# Side chains at a minibinder interface with 16S rRNA aminocarboxypropyltransferase

The binder covered a surface made mostly of loops, rich in prolines and hydrophobic side chains and bordered by helices, on the 16S rRNA aminocarboxypropyltransferase from Thermoplasmata. Every structure and binding effect described here was computed, not measured.

Target sequence: MHVSIRLLTYHVNQDDPKKCTAKKLKRLRLADITHDIRDIPRNGIILNPLAKTVFAPEDRVYAEKDGIVAIDCSWNNVDDMFSKLRRFRIHRALPFLIPVNPVNYGKPFQLTTLEAFIASLYIIGEEEHAKKISTLYKWSQHFITVNEKYLRAYRNTSTRAEILEIMQRI

The 66-residue binder had an N-terminal loop followed by three helices.

Starting sequence: RLGQMAVDIRPYAGDNPKLYAEIMRLSKEGGEIYQRYLQEGKTDEAIKTALKYYRLIKAAVAKAQQ

The predicted pose of the binder on its target:
Amino acid sequence: MHVSIRLLTYHVNQDDPKKCTAKKLKRLRLADITHDIRDIPRNGIILNPLAKTVFAPEDRVYAEKDGIVAIDCSWNNVDDMFSKLRRFRIHRALPFLIPVNPVNYGKPFQLTTLEAFIASLYIIGEEEHAKKISTLYKWSQHFITVNEKYLRAYRNTSTRAEILEIMQRI
Amino acid sequence: RLGQMAVDIRPYAGDNPKLYAEIMRLSKEGGEIYQRYLQEGKTDEAIKTALKYYRLIKAAVAKAQQ
């Protein structure tokens, strides 16, 4: 039986204009939205750019059980936000990927929540799910194409150390 | 723009403030050029820029660790 991967976005600011993408994902039944930290599964994968552990295909077991969680906060607040999230058990940083979002001023390594979901799904072998959500915007369709060499390489690894080796060779 | 979940370059810097400043400078410079190309529809140039600056950052980290 194929298990669908639950996607959850946690938004700190209810009136944040960036929430439009999360609302669109929710309306199309592609991801859930919460403003309540109590809704975050304790053993879900927290996508955390400050994490010491890189996201890898072996994380599929956790994604299947309790899903993947993206945190929507500004980079100015990232240290404070992830300090509050330390009680959650599984934190992962995505490996190097090239963002394609139109709003990434001055930070070429910064992915949107949508791009982070596409990447994490692809890396754990949910390529069709990743492709489905990538069609949300015209610009987001390019994310897989632009990164396909890297996403395939990451997906085909056997260990986390291989992810880091791929990043070094870029 | 949802989720500012990008690979964070701060682990590369450790507690080295000069390296951190150089990484931030390269990220800003590369990011501005990258976004300009992307806004102009020049996707290939944007990709080359992102790769160039990622490699410059890795080189700066490697040099600081020698």

Each candidate was made from, and compared with, the best design so far, called the baseline. Residues belong to the binder unless marked as the target's.

## Candidate 1

Lys58→Leu was expected to reduce affinity. In helix 3, the lysine had hydrogen-bonded to the backbone of target Met167 and Gln168. A leucine side chain cannot donate such bonds, which may explain the loss, although the variant could not be placed reliably.

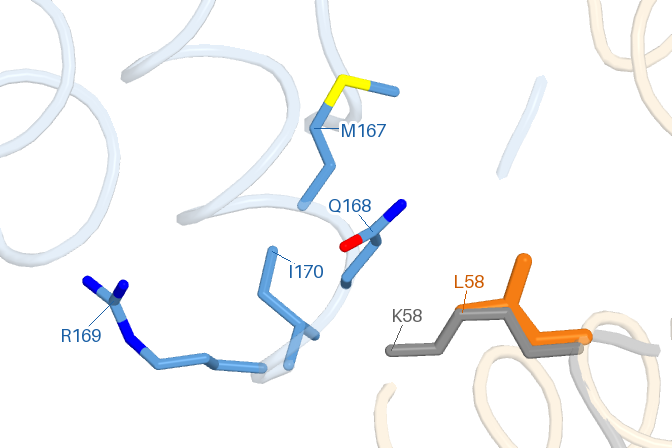
Lys58→Leu near target Met167, Gln168 and Ile170, with the old side chain gray, the new one orange and target residues blue. Only one of the repeated predictions is pictured each time, with dashes for its possible hydrogen bonds; the text counts only contacts that most of the models share.

## Candidate 2

Asp8→Leu + Leu38→Ile left predicted affinity about the same. In a shifted pose, Leu8 in the loop rested against target Met167, and position 38 in helix 2 moved from target Val100 to Pro102. Leu51 lost target Tyr150, so gains and losses may have balanced.

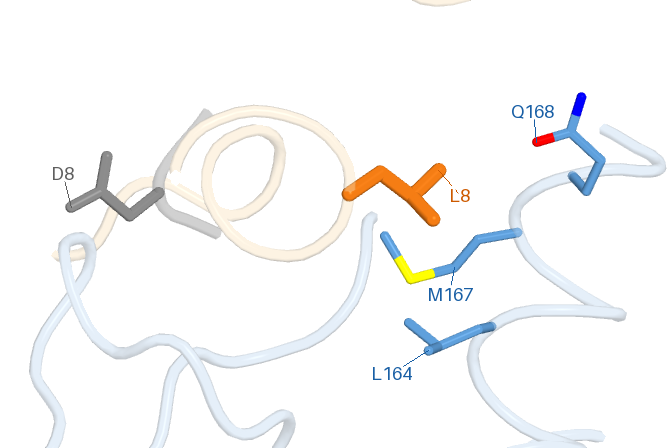
Asp8→Leu near target Leu164, Met167 and Gln168, with the old binder overlaid on the new pose.

## Candidate 3

The Arg55→Glu variant was predicted to bind more weakly. Arg55, in helix 3, had lain against target Ile170 and hydrogen-bonded to its backbone. Glutamate is shorter and negatively charged, probably a poor partner for backbone oxygens, but no dependable pose emerged to confirm this.

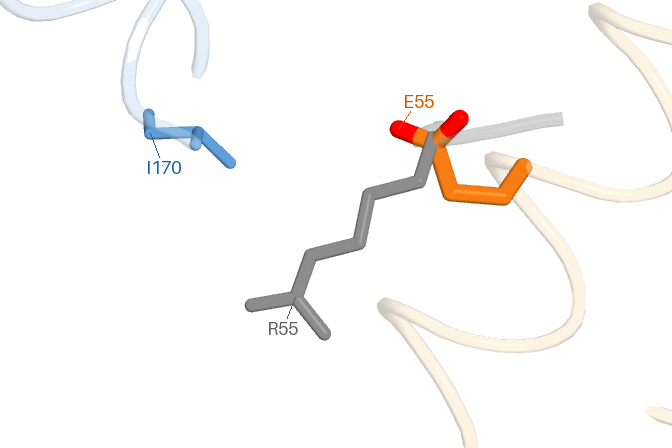
Arg55→Glu beside target Ile170.

## Candidate 4

Ile9→Phe + Gln39→Ser was expected to make little difference. Loop position 9 had no lasting target contact with either side chain, and position 39 in helix 2 gave up only a glancing touch on target Tyr105. Packing elsewhere rearranged without evident benefit.

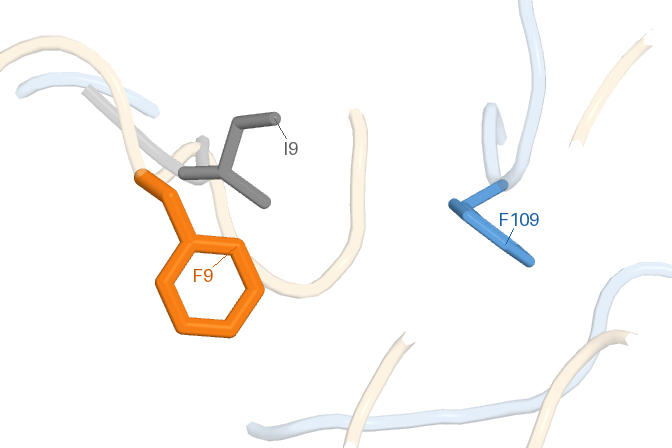
Ile9→Phe with target Phe109.

## Candidate 5

Ser27→Val + Lys58→Met was expected to hurt binding. Ser27 in helix 2 had sat against target Pro108, and the new arrangement was uncertain. Methionine, like leucine, lacks the amino group that lysine offered the target backbone. That was a plausible cause, though the valine could have contributed.

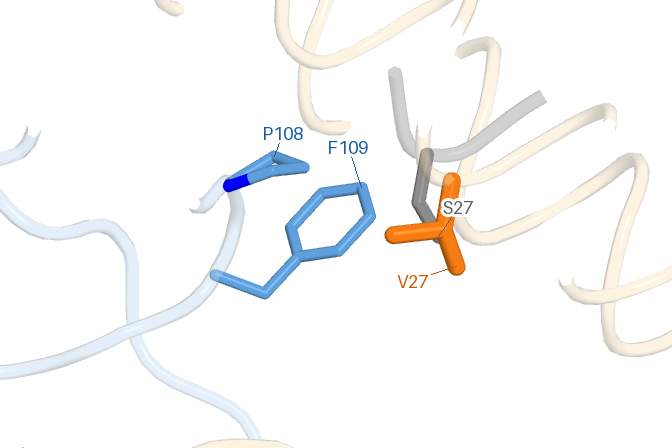
Ser27→Val near target Pro108 and Phe109.

## Candidate 6

With Gly14→Tyr + Ile57→Met, the design was predicted to bind much more tightly and became the baseline. Gly14 in helix 1 had made no stable contact. Tyrosine reached target Leu50 and Asp79 and hydrogen-bonded to the aspartate, its ring and hydroxyl suiting a patch that was part greasy, part charged.

Position 57 in helix 3 touched target Phe109 before and after. The pose also shifted, bringing Gln4 against target Leu111 and Val7 against target Lys52 and Val54. Neither mutation was tested alone, so the gain belonged to the pair.

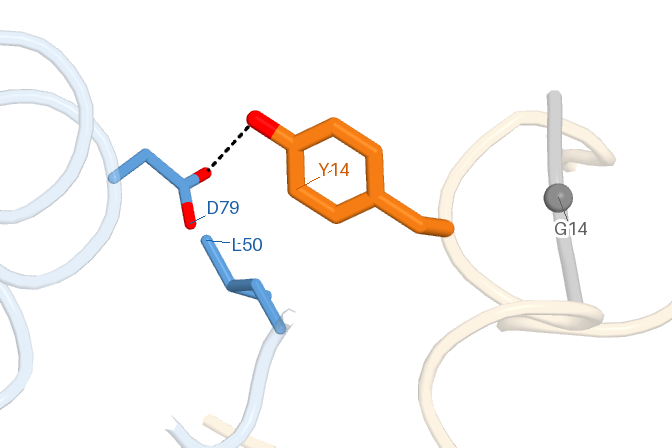
Gly14→Tyr with target Leu50 and Asp79, the old binder overlaid on the new pose.

## Candidate 7

Arg10→Asn + Arg55→Ile was expected to reduce affinity sharply. Arg10 in helix 1 had leaned on target Pro49, whereas asparagine only grazed target Asn48 and Pro49. Ile55 lost both the packing and the hydrogen bond to target Ile170, and the binder adopted a different pose. Either mutation could have been responsible.

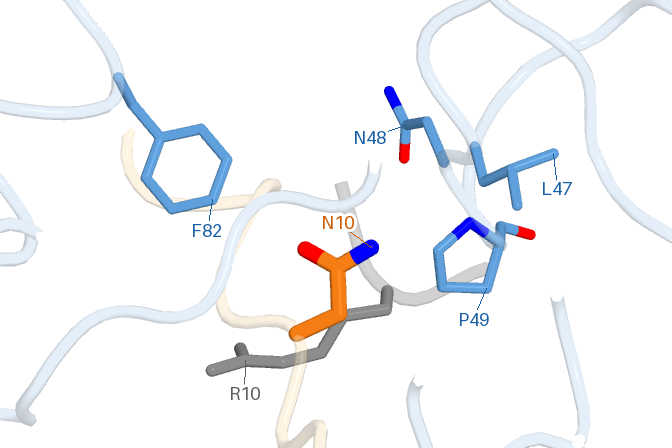
Arg10→Asn near target Asn48 and Pro49, with the old binder overlaid on the new pose.

## Candidate 8

The Lys58→His variant was predicted to bind far more weakly. It gave no trustworthy pose. Histidine can donate hydrogen bonds, but it is shorter than lysine and mostly neutral. With the leucine and methionine results, this suggested that the backbone of target Met167 and Gln168 preferred a long, positively charged donor.

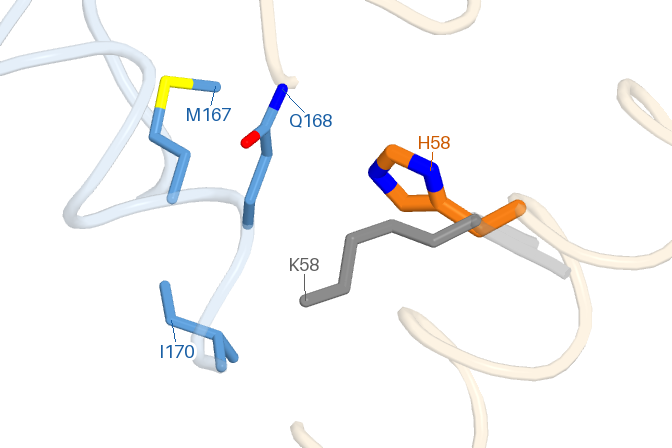
Lys58→His near target Met167, Gln168 and Ile170.

## Candidate 9

Arg10→Leu was expected to enhance affinity greatly, and it joined Tyr14 and Met57 in the baseline. The arginine had formed a salt bridge with target Asp79 in the starting design, but after candidate 6 it merely rested on target Pro49.

Leucine kept that contact and added target Leu50 and Trp75. A compact hydrophobic side chain probably suited this nonpolar cluster better than a charged one, which is costly to withdraw from water. Elsewhere, the backbone of Arg1 gained a hydrogen bond to target Trp75.

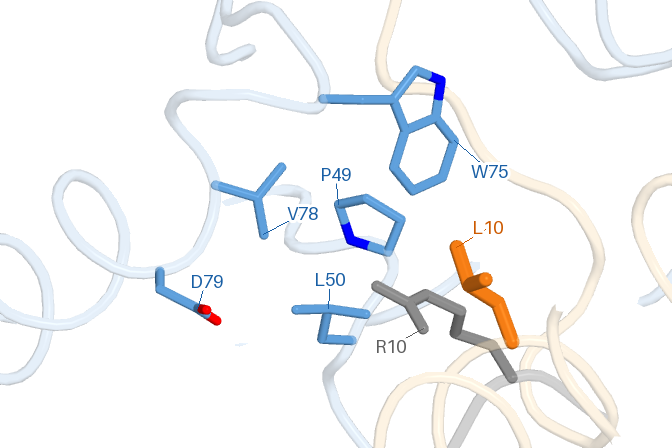
Arg10→Leu among target Pro49, Leu50, Trp75, Val78 and Asp79.

## Candidate 10

Val7→Ala was expected neither to help nor to hurt. The smaller loop residue lost target Lys52 and Met167, but kept target Val54 and Ala93 and the backbone-to-backbone hydrogen bond with target Leu94. Valine's extra methyl groups appeared dispensable.

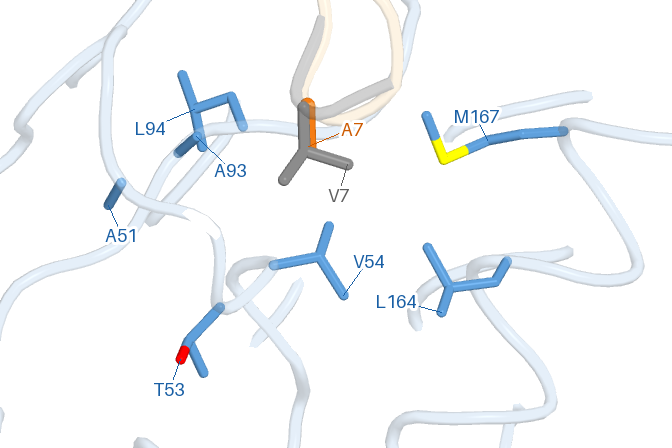
Val7→Ala near target Val54, Ala93, Leu94 and Met167.

## Candidate 11

The Gln4→Tyr variant was predicted to bind about as tightly as the baseline. This loop residue still met target Pro49 and Leu111, while trading target Leu94 for Leu47 and Ala116. Its side-chain hydrogen bond moved from the backbone of target Leu94 to that of Ile71, apparently an even exchange.

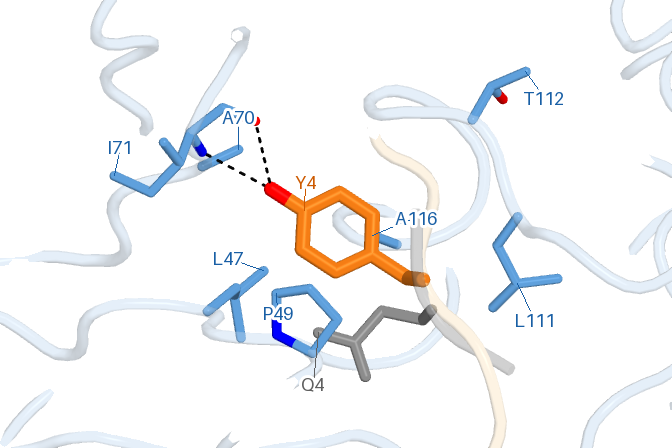
Gln4→Tyr among target Leu47, Pro49, Ile71, Leu111 and Ala116.

## Candidate 12

Val7→Ala + Leu51→Val left predicted binding essentially unchanged. Ala7 behaved as before. In helix 3, the shorter Val51 no longer reached target Tyr150 but stayed against target Phe96, which seemed sufficient.

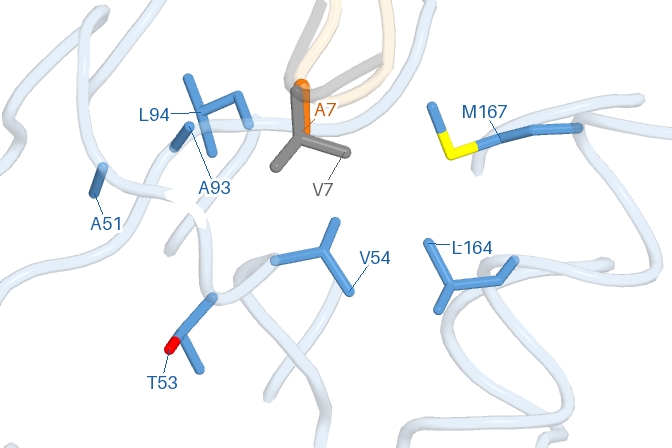
Val7→Ala with target Val54, Ala93, Leu94 and Met167.

## Candidate 13

Tyr54→Met was expected to hurt binding. The tyrosine in helix 3 had spanned target Phe96 and Ile170, and methionine retained only the former. Lys58 also lost its hydrogen bond to target Gln168, suggesting that the rigid ring helped seat this part of the helix.

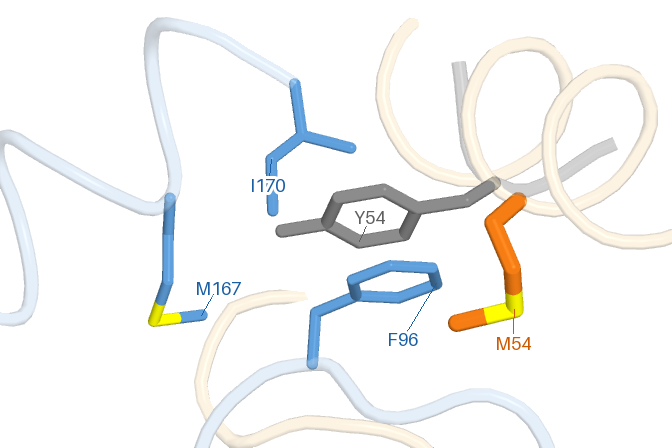
Tyr54→Met near target Phe96, Met167 and Ile170.

## Candidate 14

With Pro11→Thr + Gln35→Tyr, the design was predicted to bind much more weakly. Pro11 in helix 1 had nestled against target Leu50, Ala51 and Lys52, and threonine only brushed the first. In helix 2, Tyr35 kept the hydrogen bond to the backbone of target Asn101 but left target Val103. Arg1 also lost its salt bridge to target Asp72. The two mutations' effects could not be separated.

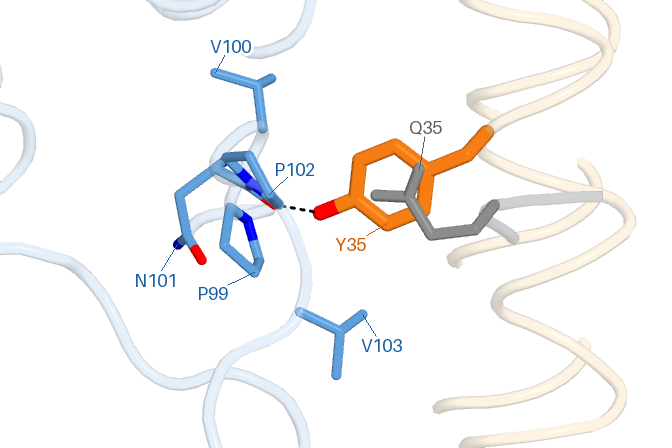
Gln35→Tyr beside the target loop from Pro99 to Val103.

## Candidate 15

Pro11→Leu was expected to reduce affinity greatly. Leucine touched target Leu50 and Lys52 but missed target Ala51, while Val7 and Tyr12 both lost target Lys52. Hydrophobicity alone seemed insufficient, and proline's compact ring and constrained backbone probably mattered for the fit.

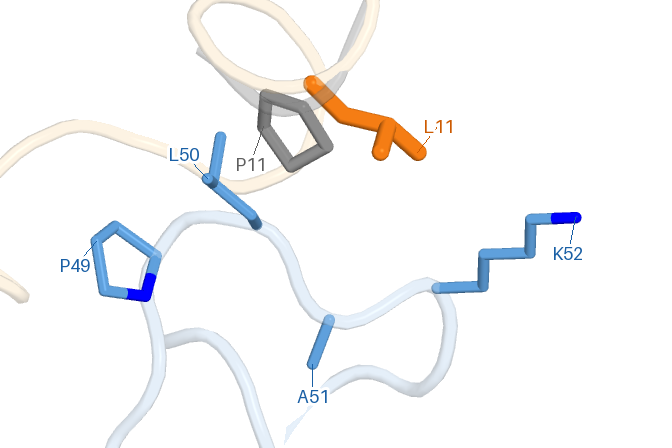
Pro11→Leu beside target Pro49, Leu50, Ala51 and Lys52.

## Candidate 16

Ala6→Pro + Leu51→Val had little effect on predicted affinity. Both positions stayed against target Phe96, and Val51 exchanged target Tyr150 for Ile170. Keeping nonpolar side chains on that aromatic ring may have preserved the fit.

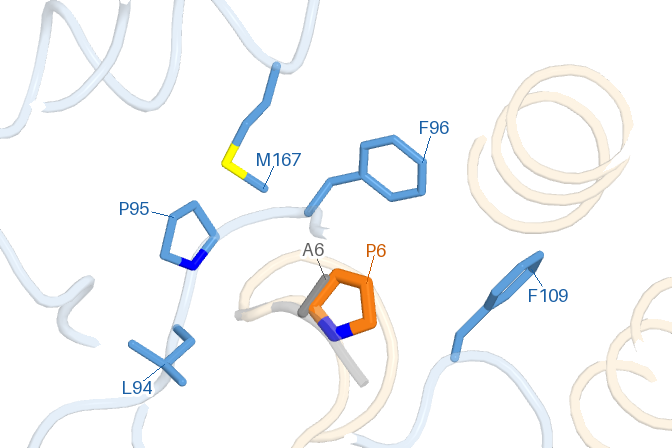
Ala6→Pro near target Leu94, Pro95 and Phe96.

## Candidate 17

Tyr20→Arg + Gly31→Ile, both in helix 2, was expected to be roughly neutral. Arg20 gave up the tyrosine's contact with target Trp75, while Ile31 settled against target Phe109, which glycine had scarcely reached. One may have offset the other.

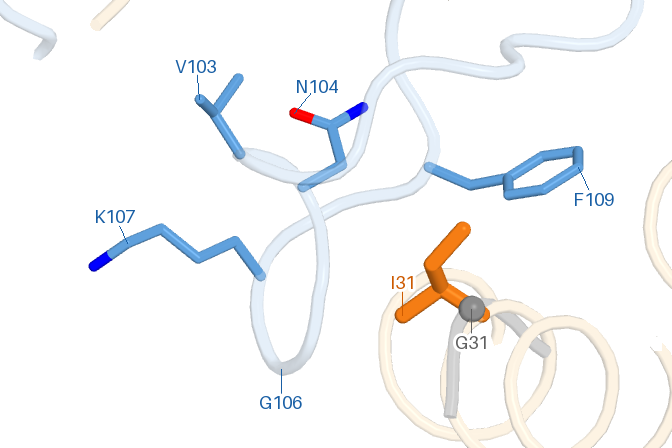
Gly31→Ile near target Val103, Gly106 and Phe109.

## Candidate 18

Val7→Trp + Ser27→Val was expected to hurt binding badly. Tryptophan added contacts with target Thr53 and Leu164 and a hydrogen bond to the backbone of target Lys52. However, Arg1 lost its bonds to target Asp72 and Trp75, and Val27 lacked the hydroxyl that had bonded to the backbone of target Phe109. A loop displaced by bulk, the missing hydroxyl, or both could have outweighed the added contacts.

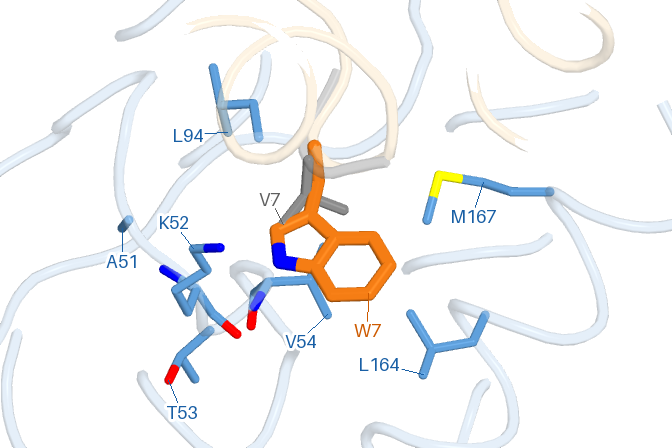
Val7→Trp among target Lys52, Thr53, Val54, Leu164 and Met167.

## Candidate 19

The Ala6→Val variant was predicted to bind more weakly. Both side chains lay against target Phe96, so the direct contact did not explain the result. Gln4 switched its hydrogen bond from target Leu94 to Leu47. Since proline had been tolerated at position 6, valine's branching may have disturbed the loop.

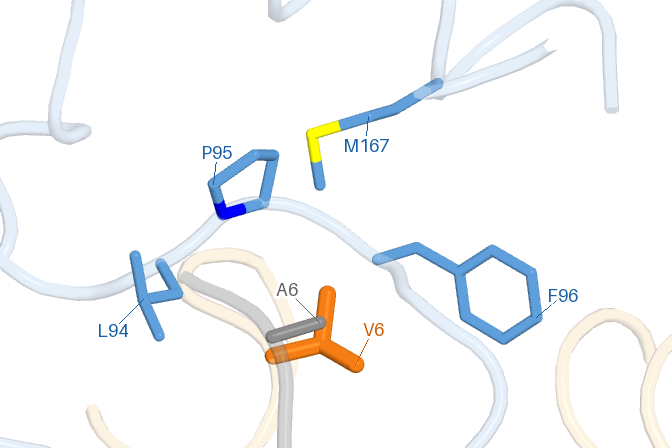
Ala6→Val near target Leu94, Pro95, Phe96 and Met167.

## The best design and what the target wants

Candidate 9 ranked best overall. Carrying Arg10→Leu + Gly14→Tyr + Ile57→Met, it was predicted to bind far more tightly than the starting design, and its interface was modelled with confidence.

Final sequence: RLGQMAVDILPYAYDNPKLYAEIMRLSKEGGEIYQRYLQEGKTDEAIKTALKYYRLMKAAVAKAQQ

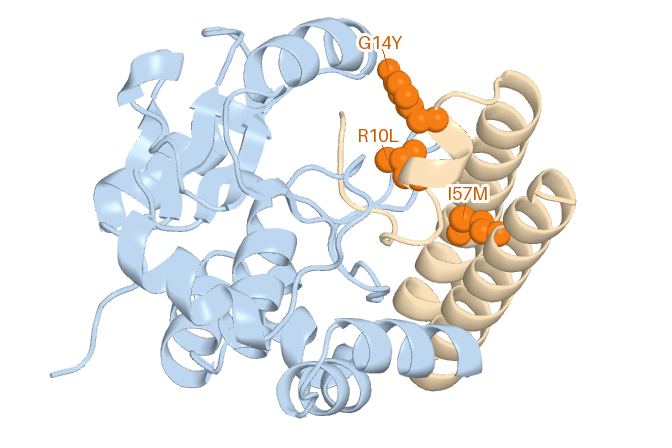
The final complex, with the target pale blue, the binder pale orange and side chains that differ from the start as orange spheres.

In helix 1, the predictions favored leucine at 10 against target Pro49, Leu50 and Trp75, and proline at 11 against the target loop from Leu50 to Lys52. They also favored Tyr14, which reached target Trp75 and Asp79, although it was introduced only together with Met57.

In helix 3, they favored the aromatic Tyr54 across target Phe96 and Ile170, and the long, positive Arg55 and Lys58 donating hydrogen bonds to the target's C-terminal backbone. Ser27, Tyr34 and Gln35 in helix 2 also bonded to target backbone, but their individual worth was not isolated.

The N-terminal loop paired its backbone with the target's through positions 2, 4 and 7. The models accepted glutamine or tyrosine at 4, alanine or proline at 6, and valine or alanine at 7. They argued against valine at 6, against combining Trp7 with Val27, and against replacing Pro11, Tyr54, Arg55 or Lys58.